Engineer: The target is a DUF6950 family protein from the Rhizobium/Agrobacterium group: MTGSLEDALRAHIEATGTTPCEWGKSDCTSFAAAWIETVHGRPVKRPRWKSKERAMALIKKRGSLLDLWSDVLGDFGLLRGMDGMVPEPGDVGLINTHLAGVVGGIFVKPHLFAWRGEPFGTRLMHIRSFEAFWSIR

The starting binder is a nanobody: EVQLQASGGGLVQPGGSLRLSCAASGITSSKFLLSWYRQAPGKQREVVATINNLGDTDYQDSVEGRFTISRDMAKNTVYLQMNSLKPEDTAVYFCNAFLLEELRTDYWGQGTQVTVSS

Here is the predicted structure of the unmutated complex.
Amino acid sequence: MTGSLEDALRAHIEATGTTPCEWGKSDCTSFAAAWIETVHGRPVKRPRWKSKERAMALIKKRGSLLDLWSDVLGDFGLLRGMDGMVPEPGDVGLINTHLAGVVGGIFVKPHLFAWRGEPFGTRLMHIRSFEAFWSIR
Amino acid sequence: EVQLQASGGGLVQPGGSLRLSCAASGITSSKFLLSWYRQAPGKQREVVATINNLGDTDYQDSVEGRFTISRDMAKNTVYLQMNSLKPEDTAVYFCNAFLLEELRTDYWGQGTQVTVSS
């Protein structure tokens, strides 16, 4: 069970690792949504966009990326992590980066985050904190 | 098998510099994170600097601007250039490798002592 989830997570990250970040297709939100769909076998109903500018406008209209993800993932039925809890491998969430602001991705470990951002690829990054996470289970 | 050998520690005066090296062999993964950690006496081991397979780097706030992590792909070696050293940088420094295909296992090198003292 846990090993099967870990195998699926590795495969998901490897499958996306060399492709350019394309807004609307392989951006950070699409990366996390595809992972959720892989684990649960059903679509994530969410807003779509075709450019960075339109994505940012939609996020601003919703308030924030956190507001957008809270609505979408809450409607999907994922439980949000409580204060003091740590994410588990496969959980999805949001981190704040000094280079790109708030970004979405997948936790590989509590302090290791996989995300897609410009200009390329899926990157593994050490993190010290997160804005929010949702249980993939 | 991944093997890590760290070196380059020593005794230096405040304001001085050291360069740590970690020879890493057996890394065949296309996705990895290489890191320097440090542990001062009585404290928990903490991450100092990281570099991934794409060359992205990250630094602990207390060392940013003073320390630089880099790697030489031809030599499979990761470096930590430490400038403007302070007494609070005194610690045992360890290198670490995380490989995507081994989600549950980190690889650790032996530590090297860095002492910053008058």

How does it sit?

Analyst: All structures and binding effects here are computed, not measured. Numbering is sequential along each chain, not by an antibody scheme. In the binder's CDR3, Phe98 covers a largely hydrophobic patch, Leu100 rests against a helix, and Asp106 pairs with target Lys109. CDR2 follows a strand, with salt bridges to target Arg123 and Arg128, while CDR1 meets target Gly17.

Engineer: What happens with Asn52 to Arg and Asp58 to Glu in the binder?

Analyst: Asn52 hydrogen-bonds to the backbone of target Leu124, and Asp58 pairs with target Arg128. The variant is predicted to bind far more weakly, with no reliable pose. Longer side chains may overshoot these polar partners.

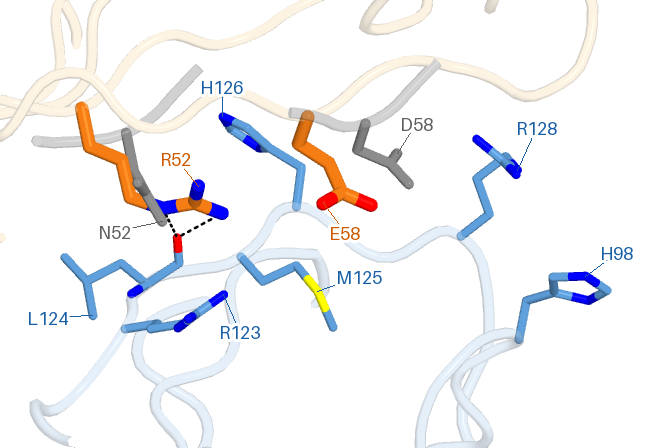
Asn52 to Arg and Asp58 to Glu near target Leu124 and Arg128, with old side chains gray, new ones orange and target residues blue. Throughout, dashed lines are the polar contacts of just the one model drawn; some don't hold up in repeat predictions, and the text doesn't count them.

Engineer: And Phe98 to Ala, Glu101 to Val, Leu103 to Val and Asp106 to Asn?

Analyst: Phe98 covers target Val108, Lys109, Leu112 and Leu124. The others respectively graze target Arg10, touch Glu6 and pair with Lys109. Predicted affinity decreases sharply. No clear pose emerges, plausibly because both a large ring and a salt bridge are gone.

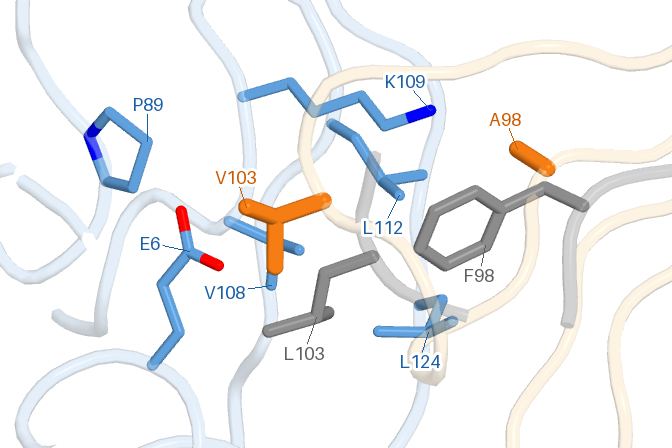
Phe98 to Ala and Leu103 to Val near target Glu6, Val108 and Leu112.

Engineer: Leu33 to Glu, Thr50 to Ser, Leu103 to Met and Arg104 to Met?

Analyst: Leu33 skims target Leu112, Leu124 and His126, Thr50 touches that histidine, and the other two meet target Glu6. The set is predicted to be very harmful. Its placement is uncertain, but a carboxylate beside two leucines could be costly.

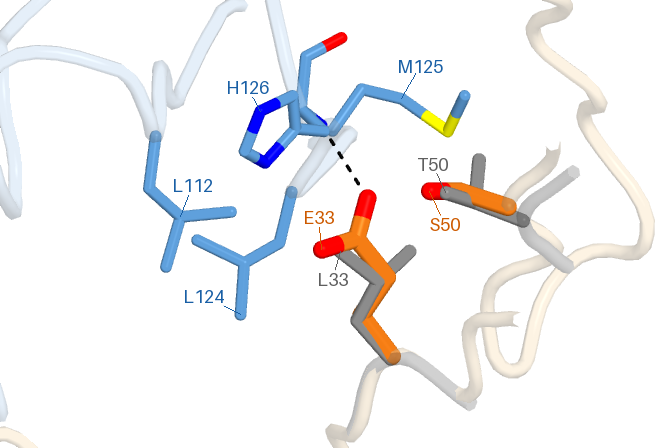
Leu33 to Glu and Thr50 to Ser near target Leu112, Leu124 and His126.

Engineer: What about Lys31 to Arg, Thr50 to Ile, Asp56 to Glu and Asp106 to Tyr?

Analyst: The originals contact target Gly17, His126, Arg123 and Lys109, respectively. This variant is much less likely to bind, by the model. Without a dependable pose, the lost charge at 106 and crowding at 50 are only suspects.

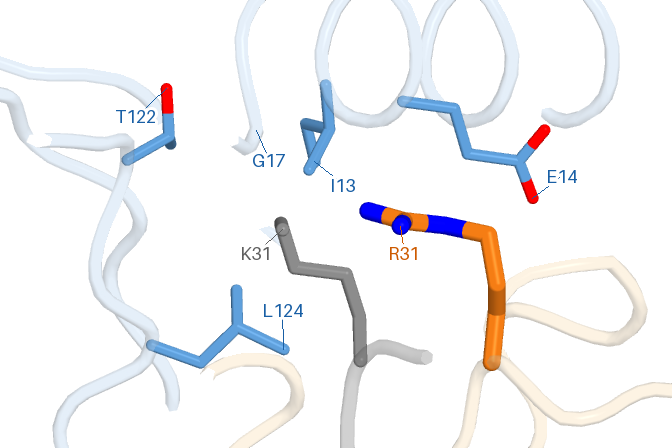
Lys31 to Arg near target Ile13, Glu14 and Gly17.

Engineer: Leu33 to Phe, Tyr59 to Gln, Phe98 to Ser and Glu101 to Ile?

Analyst: Leu33 and Glu101 make glancing contacts, Tyr59's backbone bonds to target Arg128, and Phe98 covers the hydrophobic patch. These substitutions are predicted to weaken binding greatly, leaving the pose unresolved. Small, polar serine probably cannot replace the ring.

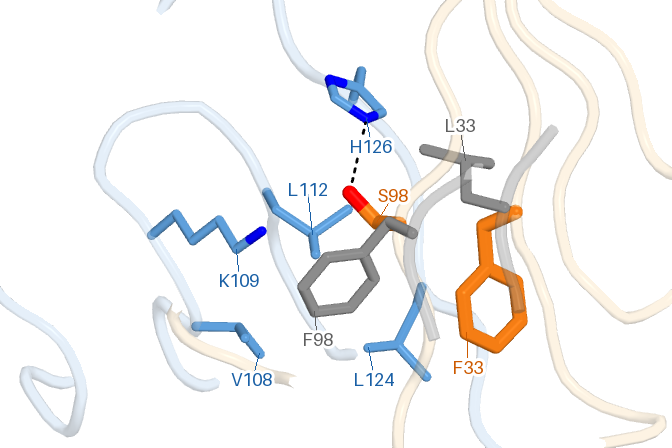
Phe98 to Ser and Leu33 to Phe near target Val108, Leu112 and Leu124.

Engineer: How do Leu100 to Asp and Arg104 to Tyr fare?

Analyst: Leu100 lies against target Arg10, Ile13 and Glu14, and Arg104 against target Glu6. Predicted affinity decreases steeply. No convincing complex forms, perhaps because aspartate sacrifices nonpolar contact and repels target Glu14.

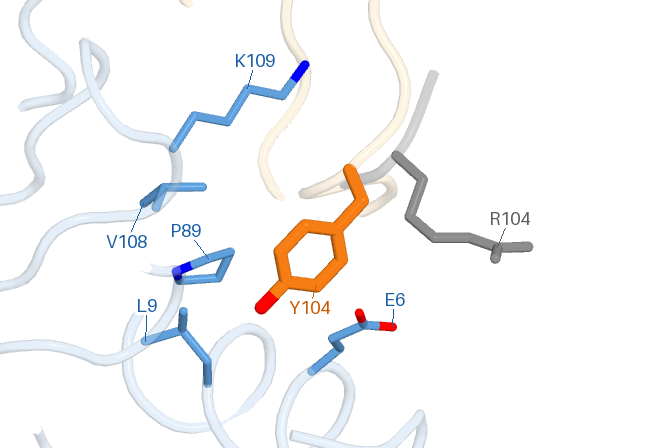
Arg104 to Tyr near target Glu6, Leu9 and Lys109.

Engineer: Leu54 to Tyr with Asp56 to Ser?

Analyst: Both originals touch target Arg123, Asp56 through a salt bridge. The pair is predicted to be strongly harmful and cannot be placed reliably. Losing the acid may be responsible, though neither substitution is isolated.

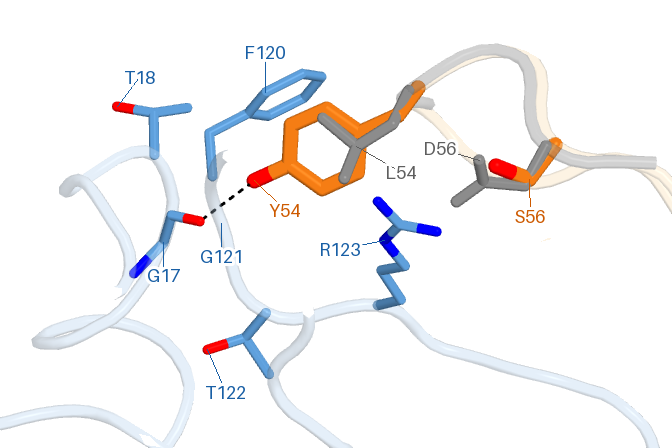
Leu54 to Tyr and Asp56 to Ser near target Phe120 and Arg123.

Engineer: Lys31 to Phe with Glu101 to Arg?

Analyst: Lys31 touches target Gly17 and bonds to its backbone, while Glu101 grazes target Arg10. This variant is predicted to bind more tightly and becomes the current lead. Phe31 nestles against target Ile13, Glu14, Gly17 and Thr122, although Leu100 loses target Glu14. Arg101 stays peripheral, so the ring's broader packing is the likelier cause.

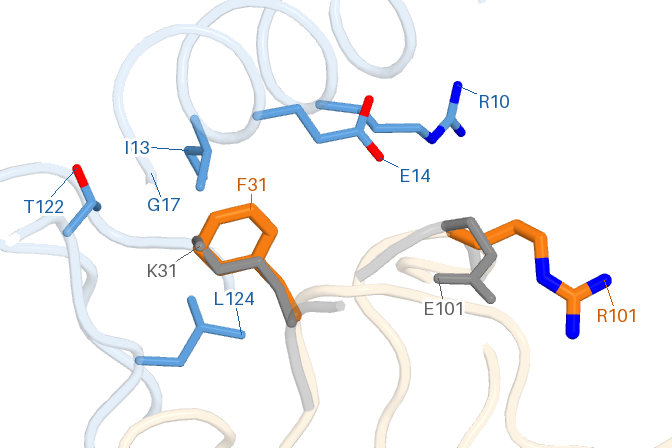
Lys31 to Phe and Glu101 to Arg near target Arg10, Ile13 and Thr122.

Engineer: And Asp56 to Glu with Leu100 to Ile?

Analyst: Asp56 pairs with target Arg123, and Leu100 touches target Arg10 and Ile13. Predicted affinity increases, so both substitutions join the current lead. Glu56 keeps the bridge, while Ile100 adds target Glu14 and Val108, suggesting that its branching fits better. Asn53 also gains a bond to target Leu124's backbone, and Leu103 reaches target Arg10.

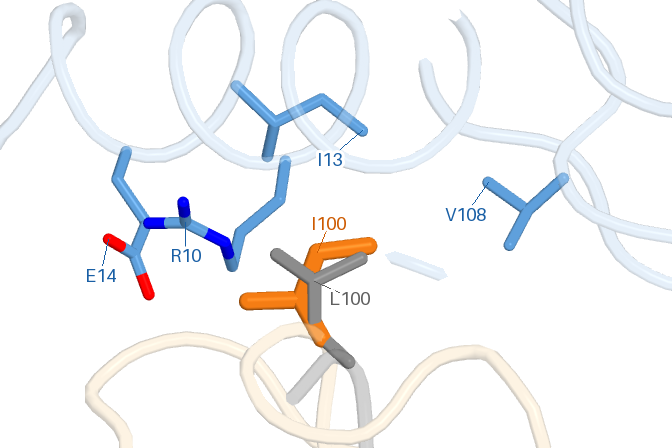
Leu100 to Ile near target Arg10, Ile13, Glu14 and Val108.

Engineer: Tyr59 to Trp and Ile100 to Arg?

Analyst: Tyr59's backbone bonds to target Arg128, and Ile100 sits between the helix and target Val108. Binding is predicted to weaken severely, with no settled pose. Arginine may crowd that site and repel target Arg10.

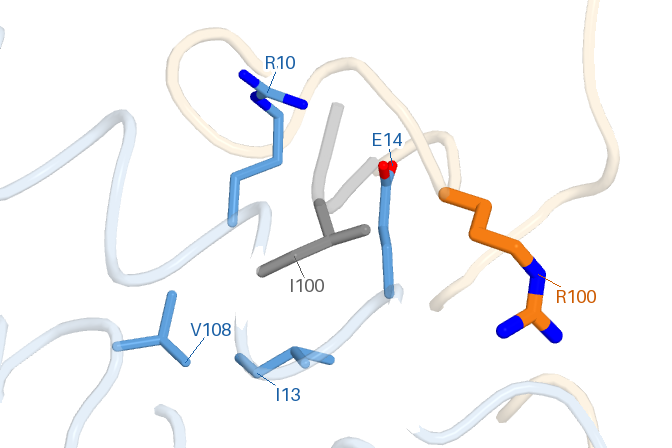
Ile100 to Arg, overlaid on the earlier pose, near target Arg10 and Val108.

Engineer: What of Ser29 to Asp, Phe31 to Tyr, Asn52 to Asp and Asp106 to Ser?

Analyst: Ser29 has no steady partner, Phe31 sits by the helix, Asn52 bonds to target Leu124, and Asp106 pairs with target Lys109. The variant is predicted to bind much more weakly. Tyr31 hydrogen-bonds to target Thr16 and Gly17, and Asp52 pairs with target Arg123. However, the Lys109 bridge disappears, as do bonds from binder positions 52 and 53 to the target backbone. Those losses apparently outweigh the gains.

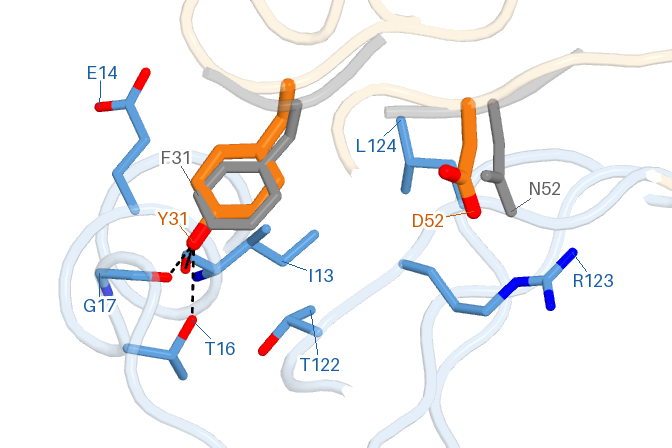
Phe31 to Tyr and Asn52 to Asp near target Thr16, Gly17 and Arg123.

Engineer: Leu54 to Thr and Arg101 to Gln?

Analyst: Leu54 contacts target Phe120 and Arg123, while Arg101 brushes target Arg10 and Glu14. The pair is predicted to be harmless but no better, so the current lead stands. Gln101 hydrogen-bonds to target Glu14, perhaps offsetting Thr54's loss of target Arg123 and Leu103's loss of target Arg10.

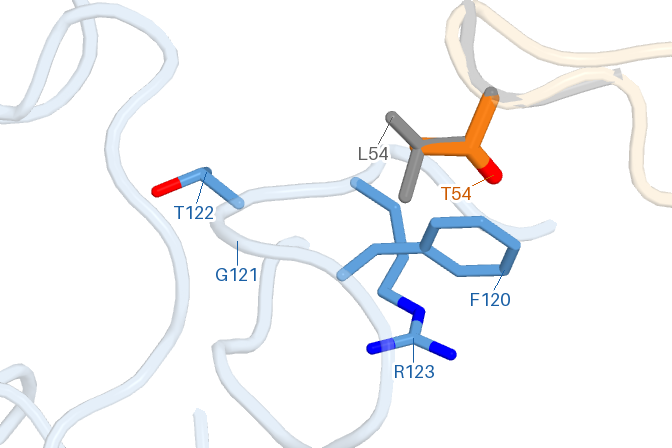
Leu54 to Thr near target Phe120 and Arg123.

Engineer: Phe32 to Leu, Leu33 to Thr, Asn53 to His and Asp58 to His?

Analyst: The first two skim target Leu124, Asn53 bonds to the target backbone at Thr122 and Leu124, and Asp58 pairs with target Arg128. By the model, binding becomes far less likely. Disrupted polar contacts could explain it, but there is no trustworthy pose.

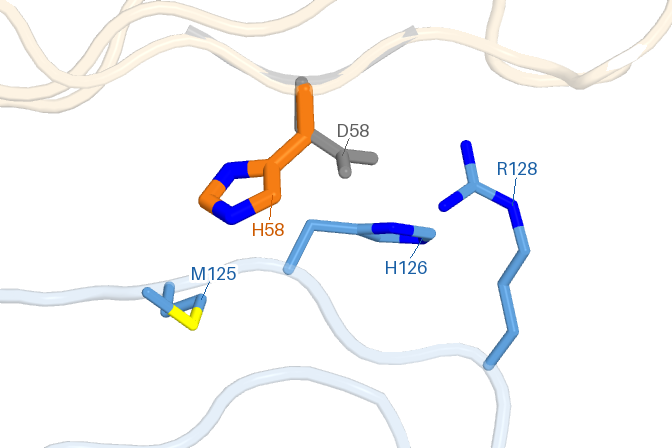
Asp58 to His, overlaid on the earlier pose, near target His126 and Arg128.

Engineer: How about Asn52 to Lys and Leu54 to Gln?

Analyst: Asn52 holds target Leu124's backbone, and Leu54 touches target Phe120 and Arg123. Predicted affinity decreases greatly. The geometry is unclear, but lysine probably forfeits that bond and brings positive charge near the arginine.

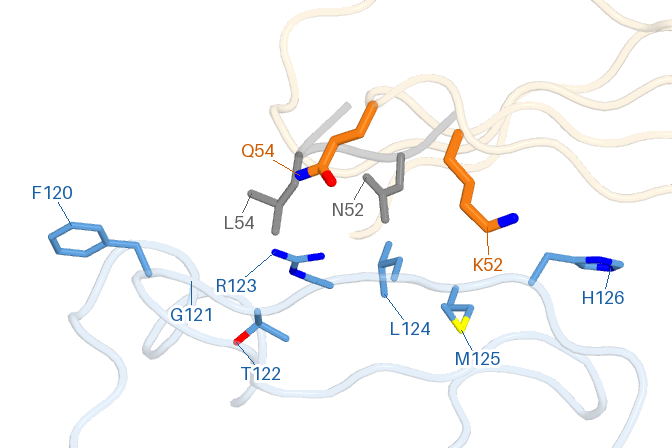
Asn52 to Lys and Leu54 to Gln near target Phe120, Arg123 and Leu124.

Engineer: Glu56 to Lys and Ile100 to Trp?

Analyst: Glu56 pairs with target Arg123, and Ile100 fits against the helix. Together the substitutions are predicted to be very harmful, giving no credible pose. Charge reversal and excess bulk are both plausible causes.

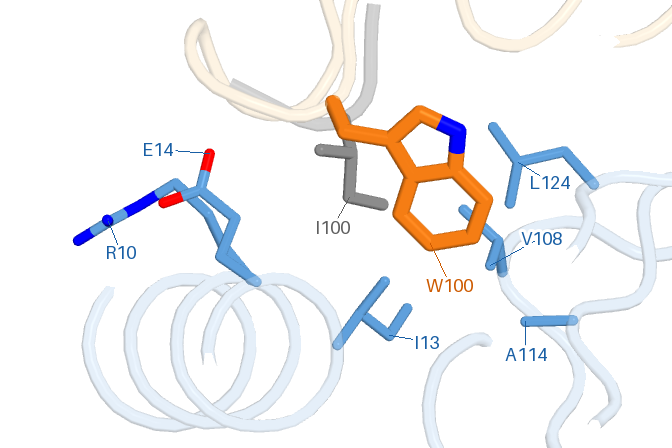
Ile100 to Trp, overlaid on the earlier pose, near target Ile13 and Val108.

Engineer: Ser30 to Pro, Phe32 to Tyr, Leu54 to Tyr and Leu103 to Met?

Analyst: Ser30 lacks a steady contact, and Phe32 grazes target Leu124. Leu54 touches target Phe120 and Arg123, and Leu103 meets target Glu6, Arg10 and Val108. The set is predicted to strengthen binding and becomes the current lead.

Pro30 reaches target Thr18, Tyr32 stays marginal, Tyr54 adds packing and a backbone hydrogen bond at target Gly121, and Met103 trades target Val108 for Leu9. Glu56 gains target Phe120 and Asp61 pairs with target Arg128, although Asn53 loses its backbone partners and Phe31 loses target Leu124. Wider coverage of the target's loops may explain the gain. Tyr54's fit here suggests that Ser56 was the problem in their earlier pairing.

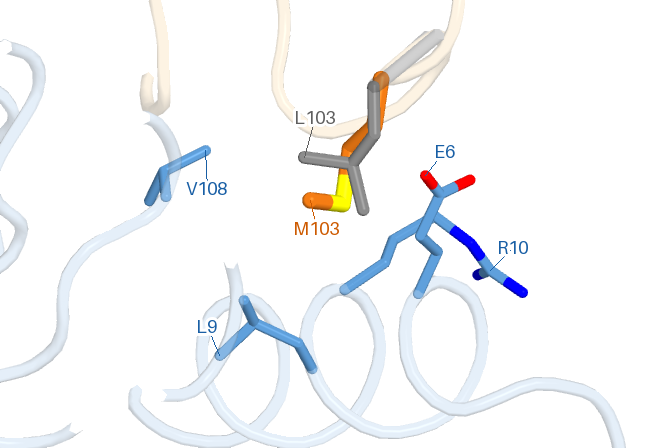
Leu103 to Met near target Glu6, Leu9 and Arg10.

Engineer: Glu56 to Trp and Phe98 to Ile?

Analyst: Glu56 contacts target Phe120 and Arg123, and Phe98 still covers the hydrophobic patch. This variant is predicted to bind far more weakly. It has no reliable placement, probably because it gives up both a salt bridge and aromatic packing.

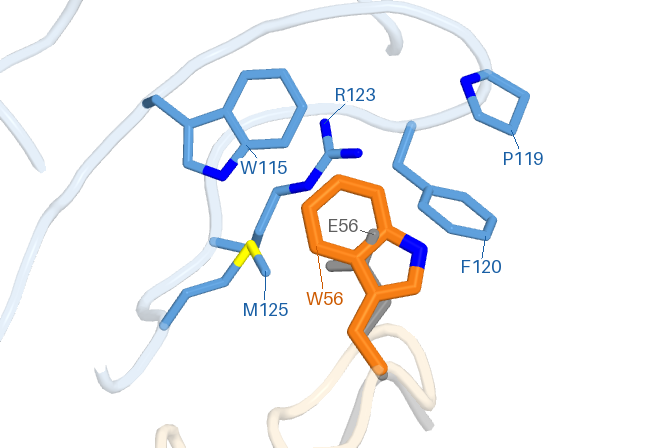
Glu56 to Trp, overlaid on the earlier pose, near target Phe120 and Arg123.

Engineer: Which design is best overall?

Analyst: The current lead, carrying Pro30, Phe31, Tyr32, Tyr54, Glu56, Ile100, Arg101 and Met103, has a confidently modelled interface and is predicted to bind far more tightly than the start: EVQLQASGGGLVQPGGSLRLSCAASGITSPFYLLSWYRQAPGKQREVVATINNYGETDYQDSVEGRFTISRDMAKNTVYLQMNSLKPEDTAVYFCNAFLIREMRTDYWGQGTQVTVSS

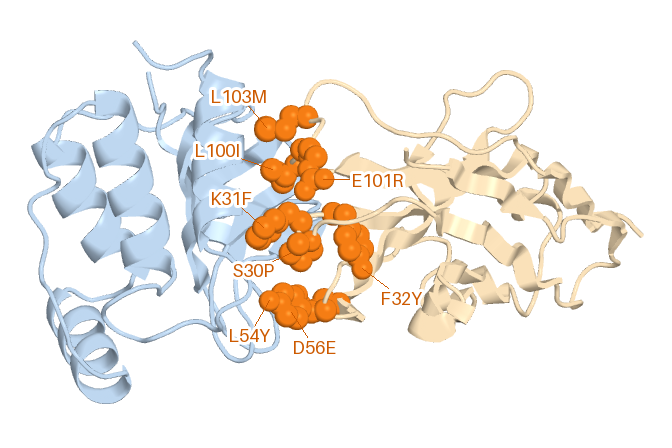
The final complex, with the target pale blue, the binder pale orange and substituted side chains as orange spheres.

Engineer: So what does this target want from a binder?

Analyst: The predictions favor a hydrophobic center, with Phe98 over target Val108, Leu112 and Leu124, and Phe31 and a medium aliphatic residue at 100 against the helix. Around it, they favor acids at binder positions 56, 58 and 106, facing target Arg123, Arg128 and Lys109, plus Asn52 and Tyr54 bonding to the target backbone. Because substitutions always come in groups, each preference is an inference. The predictions argue against shrinking Phe98, removing those acids, charging position 52, or putting charge or great bulk at 100.